# Side-chain changes in a minibinder against a HEPN domain-containing protein

The target was a HEPN domain-containing protein from a candidate division KSB1 bacterium.

Target sequence: MTRKQKEVVGHRLARARETLAAAKVLEDRHFHFSAINRLYYACFYAVTALLASQGLASSKHSGVLALFNRHFVKTGIVSKRLGKFFGDLFDTRHEGDYTDFATFTSEELTELHESAVNFVEEISRIIAAKSR

Starting binder: MAGMTDRELLRYIDLEDIDKEIAALEAAAAAAEDPEDREDFLEDLREAKIDGRDIREILEKMQ

The predicted pose of the binder on its target:
């Protein structure tokens, strides 16, 4: 990666982590829907960092998902479990189905947050490994 | 984020990013000639506007 590319990727990963912190504020204050939306955006920013590290981008959320699946999940660079996690999170946001969010207990939201933290950290690890 | 209050975190990290995305999506939807692309941009725009509205309402409650 070029120096400018590294700066963009680093900034997007930092934003992902900051967005996880914002999601925690919303979770602790019992704004479950907004917290879940922040978790989606945190994972989305991490995926855009991964795409950018390989010179890929899309202006559409669906395009970001498609590139992620094609170039990283289907190739085995990102595990199928992590791919399904982001895909399920994308589908929940994209469908706008508040019924699923309304049934989340605080425990389920905490587990979702922990899964999002793991997703962001695993994407960060993959980016670092490819920049050797 | 050392030193940020909860309100500052939501405003600086979330709301500013959402507002930038809304502006970009409005421009992209207006410029799109392919109806499928335009529909995709409009769907993303609806989601971003809901997010922004919700965060603003939360910030008002936190005053």
């Amino acid at each position: 990666m070029t120096r400018k590319q590294k700066e963009v990727v680093g900034h997007r990963l930092a934003r992902a982590r900051e967005t996880l912190a914002a999601a925690k504020v919303l979770e602790d204050r019992h704004f479950h829907f907004s917290a879940i939306n922040r978790l989606y955006y945190a994972c989305f920013y991490a995926v855009t960092a991964l795409l950018a590290s390989q010179g890929l981008a899309s202006s559409k959320h669906s395009g970001v998902l498609a590139l992620f699946n094609r170039h990283f999940v289907k190739t085995g660079i990102v595990s199928k479990r992590l791919g399904k996690f982001f895909g399920d999170l994308f589908d929940t946001r994209h469908e706008g189905d508040y019924t699923d969010f309304a049934t989340f207990t605080s425990e389920e939201l905490t587990e979702l947050h922990e899964s999002a933290v793991n997703f962001v950290e695993e994407i960060s690890r993959i980016i670092a490994a490819k920049s050797r | 984020m050392a030193g940020m209050t909860d309100r500052e975190l939501l405003r600086y990290i979330d709301l500013e990013d959402i507002d930038k995305e809304i502006a970009a999506l409005e421009a992209a939807a207006a410029a799109a000639e392919d109806p499928e692309d335009r529909e995709d941009f409009l769907e993303d725009l609806r989601e971003a506007k809901i997010d922004g509205r919700d965060i603003r309402e939360i910030l008002e409650k936190m005053q």

All structures and changes in binding reported here were predicted by computation, not measured.

## Helix 2 and nearby polar contacts

The first mutant combined F41Y and D54H in helix 2. Binder F41 had rested against target S59 and K60, while D54 only grazed target S34. Predicted affinity rose, and this mutant became the running best. Binder Y41 kept the packing and added a hydrogen bond to S59, and H54 lay against target F33. Either the added hydroxyl or the new ring contact could have helped.

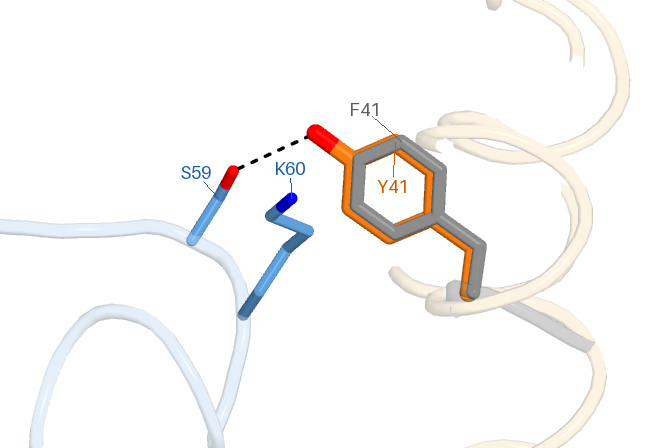
F41Y beside target S59 and K60, with the old side chain gray, the new one orange and target residues blue. Only one of the repeated predictions is pictured each time, with dashes for its possible hydrogen bonds; the text counts only contacts that most of the models share.

E21I was paired with D51N. Binder E21, in helix 1, had hydrogen-bonded to target Y41 and H61, and D51 had contacted target N37 and formed a salt bridge with R38. The pair was predicted to be detrimental and was dropped. I21 merely leaned on target Y41, and N51 kept N37 but lost the salt bridge. Either missing carboxylate could explain the decline.

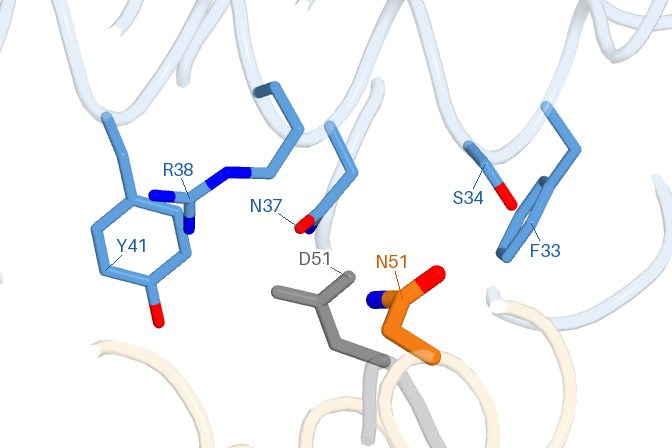
D51N among target F33, S34, N37, R38 and Y41.

E43D shortened a binder side chain that hydrogen-bonded to target H94. The mutant was predicted to bind about as tightly as the running best and was not kept. D43 made no lasting contact, suggesting that the original bond contributed little.

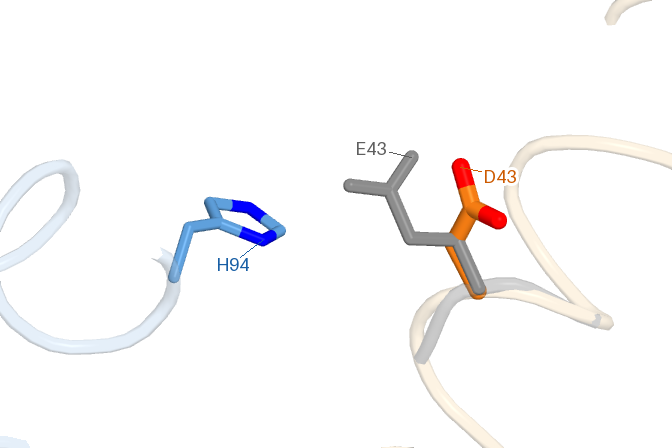
E43D near target H94.

E47K reversed the charge of a binder residue lying against target R93. The model indicated that it likely enhanced binding, and it joined the running best. K47 still touched R93 and gained a hydrogen bond to target H94. That bond may have helped, but the contacts do not fully explain a gain with two positive charges so close.

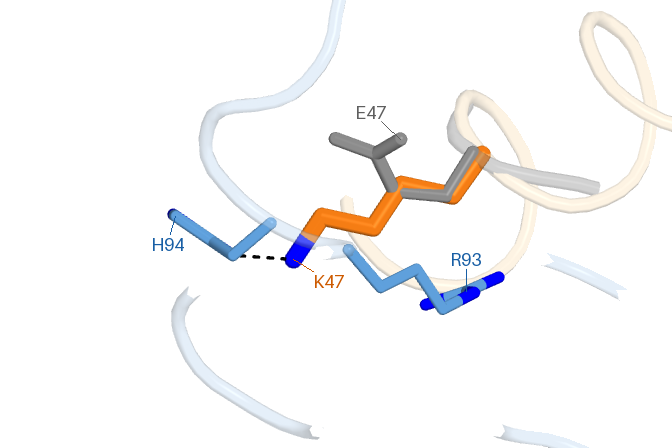
E47K beside target R93 and H94.

## Around target R38 and K60

I13F and D51A were made together. Binder I13 had packed against target R15 and E18, and D51 against N37 and R38. Predicted affinity fell sharply, and neither change was kept. The binder could not be placed reliably, leaving open whether the bulkier ring or the removed acid was responsible.

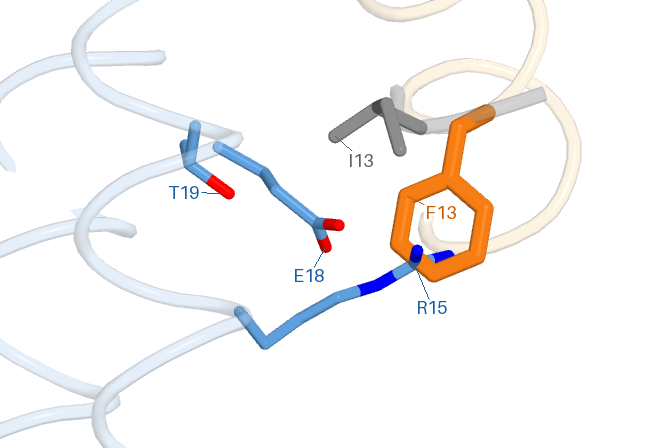
I13F laid onto the earlier pose, with target R15, E18 and T19.

D40K and D44H altered the binder's salt bridge to target K60 and its hydrogen bond to the backbone of target H61, respectively. The computed verdict was strongly detrimental, and the mutant was discarded. No dependable complex emerged. Repulsion between K40 and K60 was plausible, as was disruption of the backbone bond.

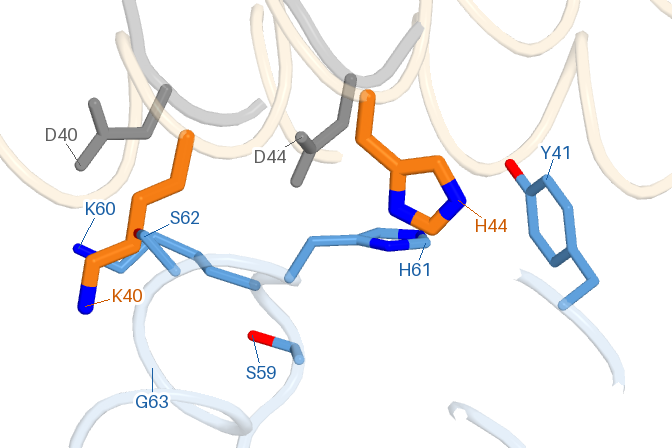
D40K and D44H laid onto the earlier pose, with target Y41 and S59 through G63.

D37L replaced another binder acid paired with target K60. This mutant was predicted to bind less tightly than the running best and was set aside. L37 still touched K60, but nonpolar contact apparently could not replace the salt bridge.

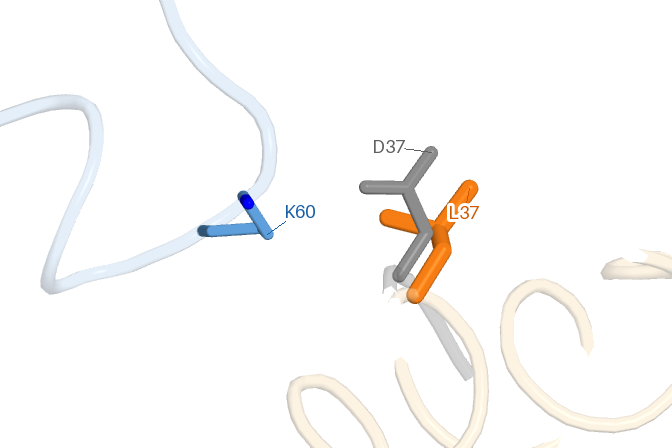
D37L beside target K60.

## Along helix 1

D6L was combined with D17S. Binder D6 had formed a salt bridge with target R29, and D17 had paired with R15 and hydrogen-bonded to Y45. According to the model, the pair likely diminished binding greatly, and it was rejected. The binder shifted, with L6 retaining contact with target V25 and S17 just brushing R15 and E18. Removing these salt bridges together may have loosened helix 1.

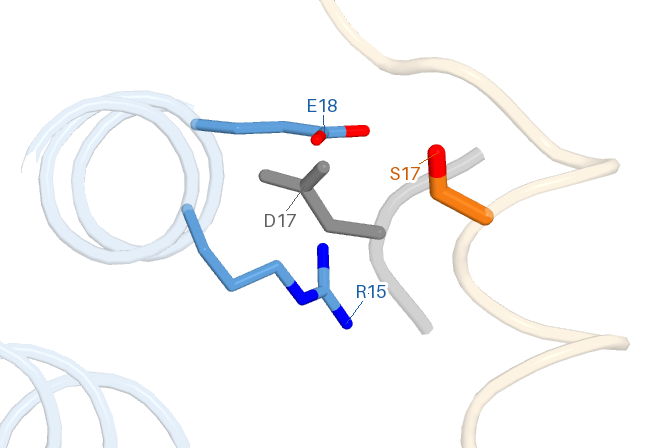
D17S near target R15 and E18, with the old binder laid onto the new pose.

E21M alone replaced the binder glutamate bonded to target Y41 and H61. Predicted affinity dropped steeply, and the change was not retained. The model found no convincing placement. Methionine offers similar reach without a carboxylate, suggesting that the polar end mattered.

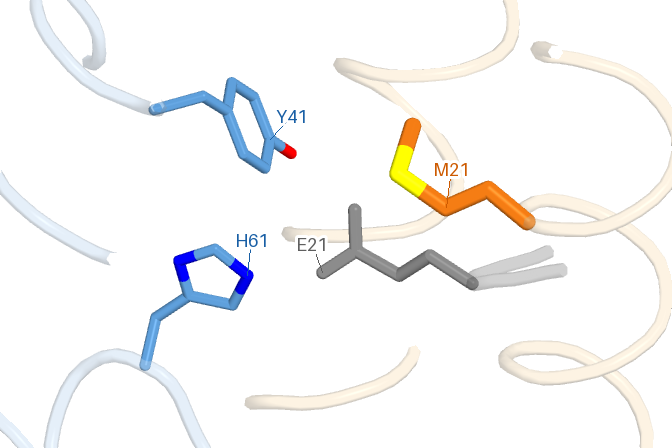
E21M laid onto the earlier pose, with target Y41 and H61.

E21T and D40M replaced the same glutamate and a binder partner of target K60. They were judged highly detrimental to modelled binding and dropped. The arrangement of the complex was again uncertain, and either lost acid could have contributed.

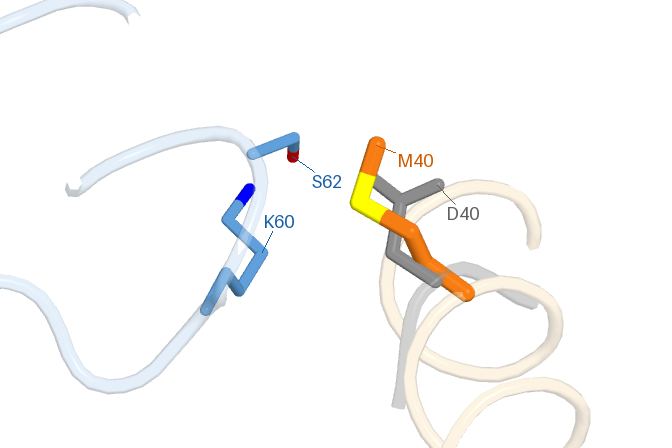
D40M near target K60 and S62.

E21R and E43K reversed the charges at binder position 21, facing target Y41 and H61, and at position 43, which now scarcely reached target H94. The mutant was predicted to bind far less tightly than the running best, which stood. R21 touched target Y41 without hydrogen bonding, K43 had no steady partner, and binder D44 lost its bond to H61. A cation probably suited this arginine-rich region poorly.

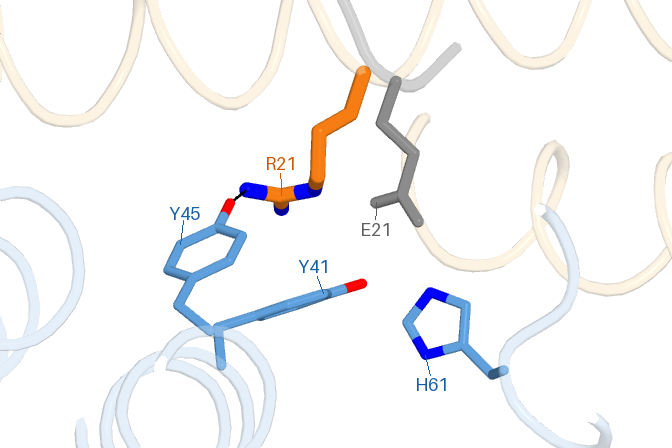
E21R among target Y41, Y45 and H61.

D17S returned alongside E21D, altering the binder's links to target R15 and Y45 and to target Y41 and H61. The model suggested little effect on binding, and the running best was unchanged. S17 hydrogen-bonded to R15, while D21 took over the salt bridge to R15 and the bond to Y45. The shorter acid apparently compensated by assuming the former role of D17.

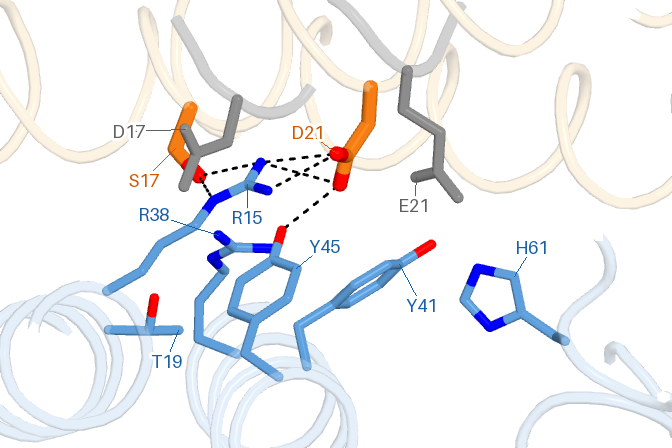
D17S and E21D among target R15, T19, R38, Y41, Y45 and H61.

L10V trimmed a binder side chain resting on target L26. Predicted affinity fell markedly, and leucine was retained. No trustworthy pose was obtained. The shorter valine may have underfilled this hydrophobic patch, and its branching also suits helices less well.

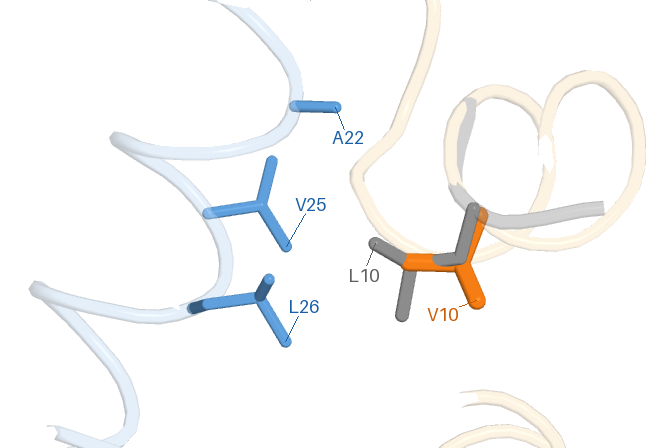
L10V laid onto the earlier pose, with target A22, V25 and L26.

Y12H accompanied E21Q. Binder Y12 had made a backbone hydrogen bond to target R15, and E21 had bonded to target Y41 and H61. The predicted effect was severely detrimental, and both changes were discarded. H12 had no persistent contact, and Q21 bonded to target Y45 instead. This fitted a preference for negative charge at position 21, although Y12H could have contributed.

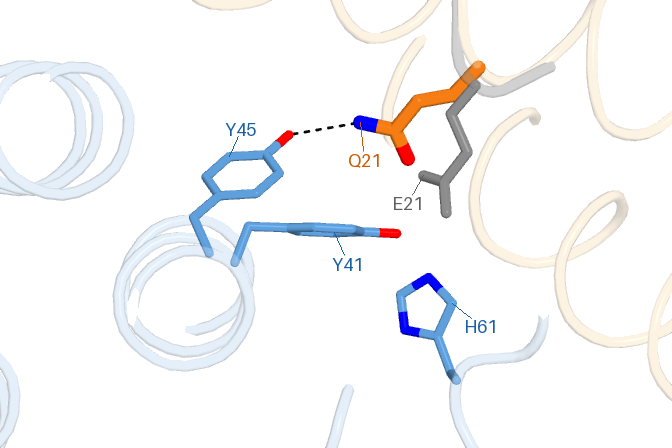
E21Q near target Y41, Y45 and H61.

## Around target L26, S34 and R38

I13F was next paired with D14Y. Binder I13 had lain against target R15 and E18, and D14 had formed a salt bridge with R38. The mutant was predicted to bind more tightly than the running best and replaced it. F13 packed against E18 and made a backbone hydrogen bond to R38, while Y14 spanned target L26, S34 and R38 and hydrogen-bonded to S34. Broader packing probably outweighed the lost salt bridge, though neither change was isolated.

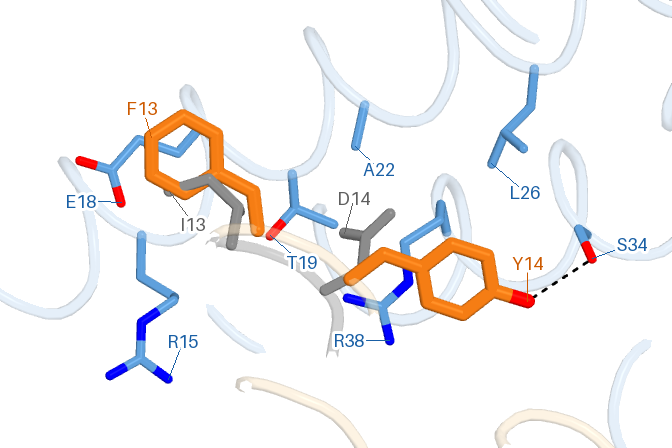
I13F and D14Y among target R15, E18, T19, A22, L26, S34 and R38.

Y14N removed that tyrosine from target L26, S34 and R38, while I50Y enlarged a helix 2 residue touching target F33. The model pointed to greatly diminished binding, and the pair was rejected. N14 held no stable contact, Y50 stayed against F33, and binder F13 and D17 lost their bonds to R38. Loss of the ring at position 14 seemed the likelier cause.

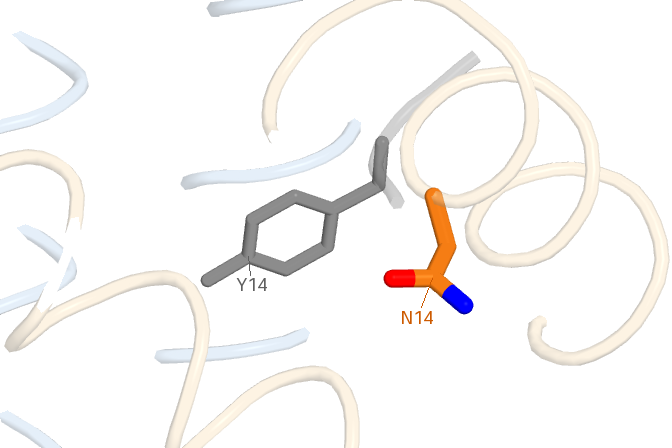
Y14N with the old binder laid onto the new pose and no target residues drawn.

D51T and I58Y changed a binder acid contacting target N37 and R38 and a hydrophobic residue against target L26 and F31. Predicted affinity fell substantially, and neither was adopted. The binder's position could not be resolved. Either the missing salt bridge or crowding by tyrosine could have been responsible.

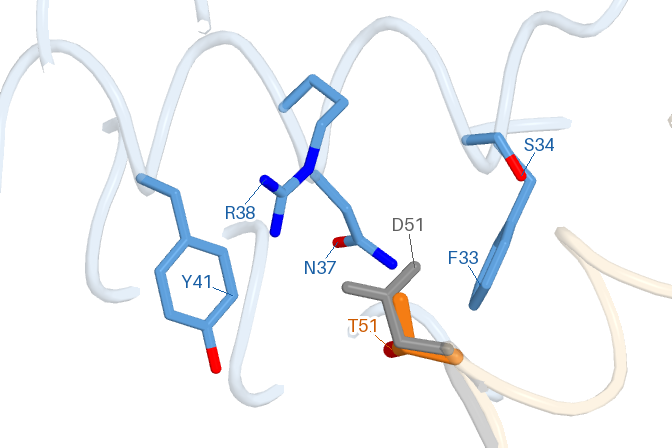
D51T laid onto the earlier pose, with target F33, S34, N37, R38 and Y41.

## The interface as a whole

The best design carried I13F, D14Y, F41Y, E47K and D54H. It was predicted to bind far better than the starting binder, with a confidently modelled interface.

Final binder: MAGMTDRELLRYFYLEDIDKEIAALEAAAAAAEDPEDREDYLEDLRKAKIDGRHIREILEKMQ

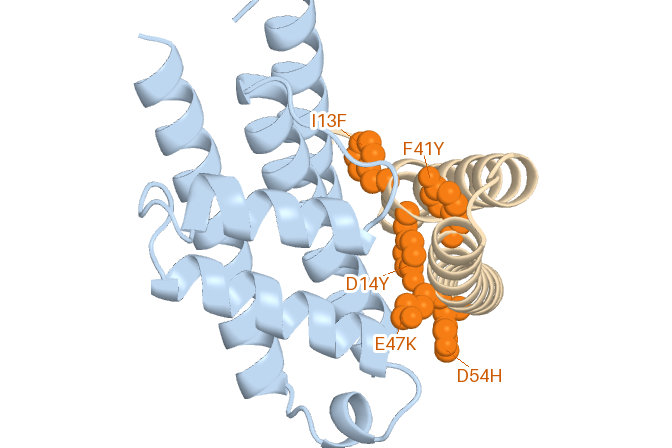
The final complex, with the target pale blue, the binder pale orange and changed side chains as orange spheres.

The predictions favored acids facing the target's basic and polar residues: binder D6 at R29, D17 at R15 and R38, E21 at Y41 and H61, D37 and D40 at K60, D44 at H61, and D51 at R38. Only positions 21 and 37 had their charge removed in isolation, so evidence for the others was weaker. Aspartate at 21 was tolerated together with serine at 17.

The predictions also favored leucine at binder position 10 against target L26, and the aromatic pair F13 and Y14 around target E18, S34 and R38. On helix 2, they favored K47 near target H94, and binder Y41 together with H54, against target S59 and F33 respectively. They argued against shortening L10, placing a neutral or positive residue at 21, and exchanging salt bridges for side chains that gained no new partners.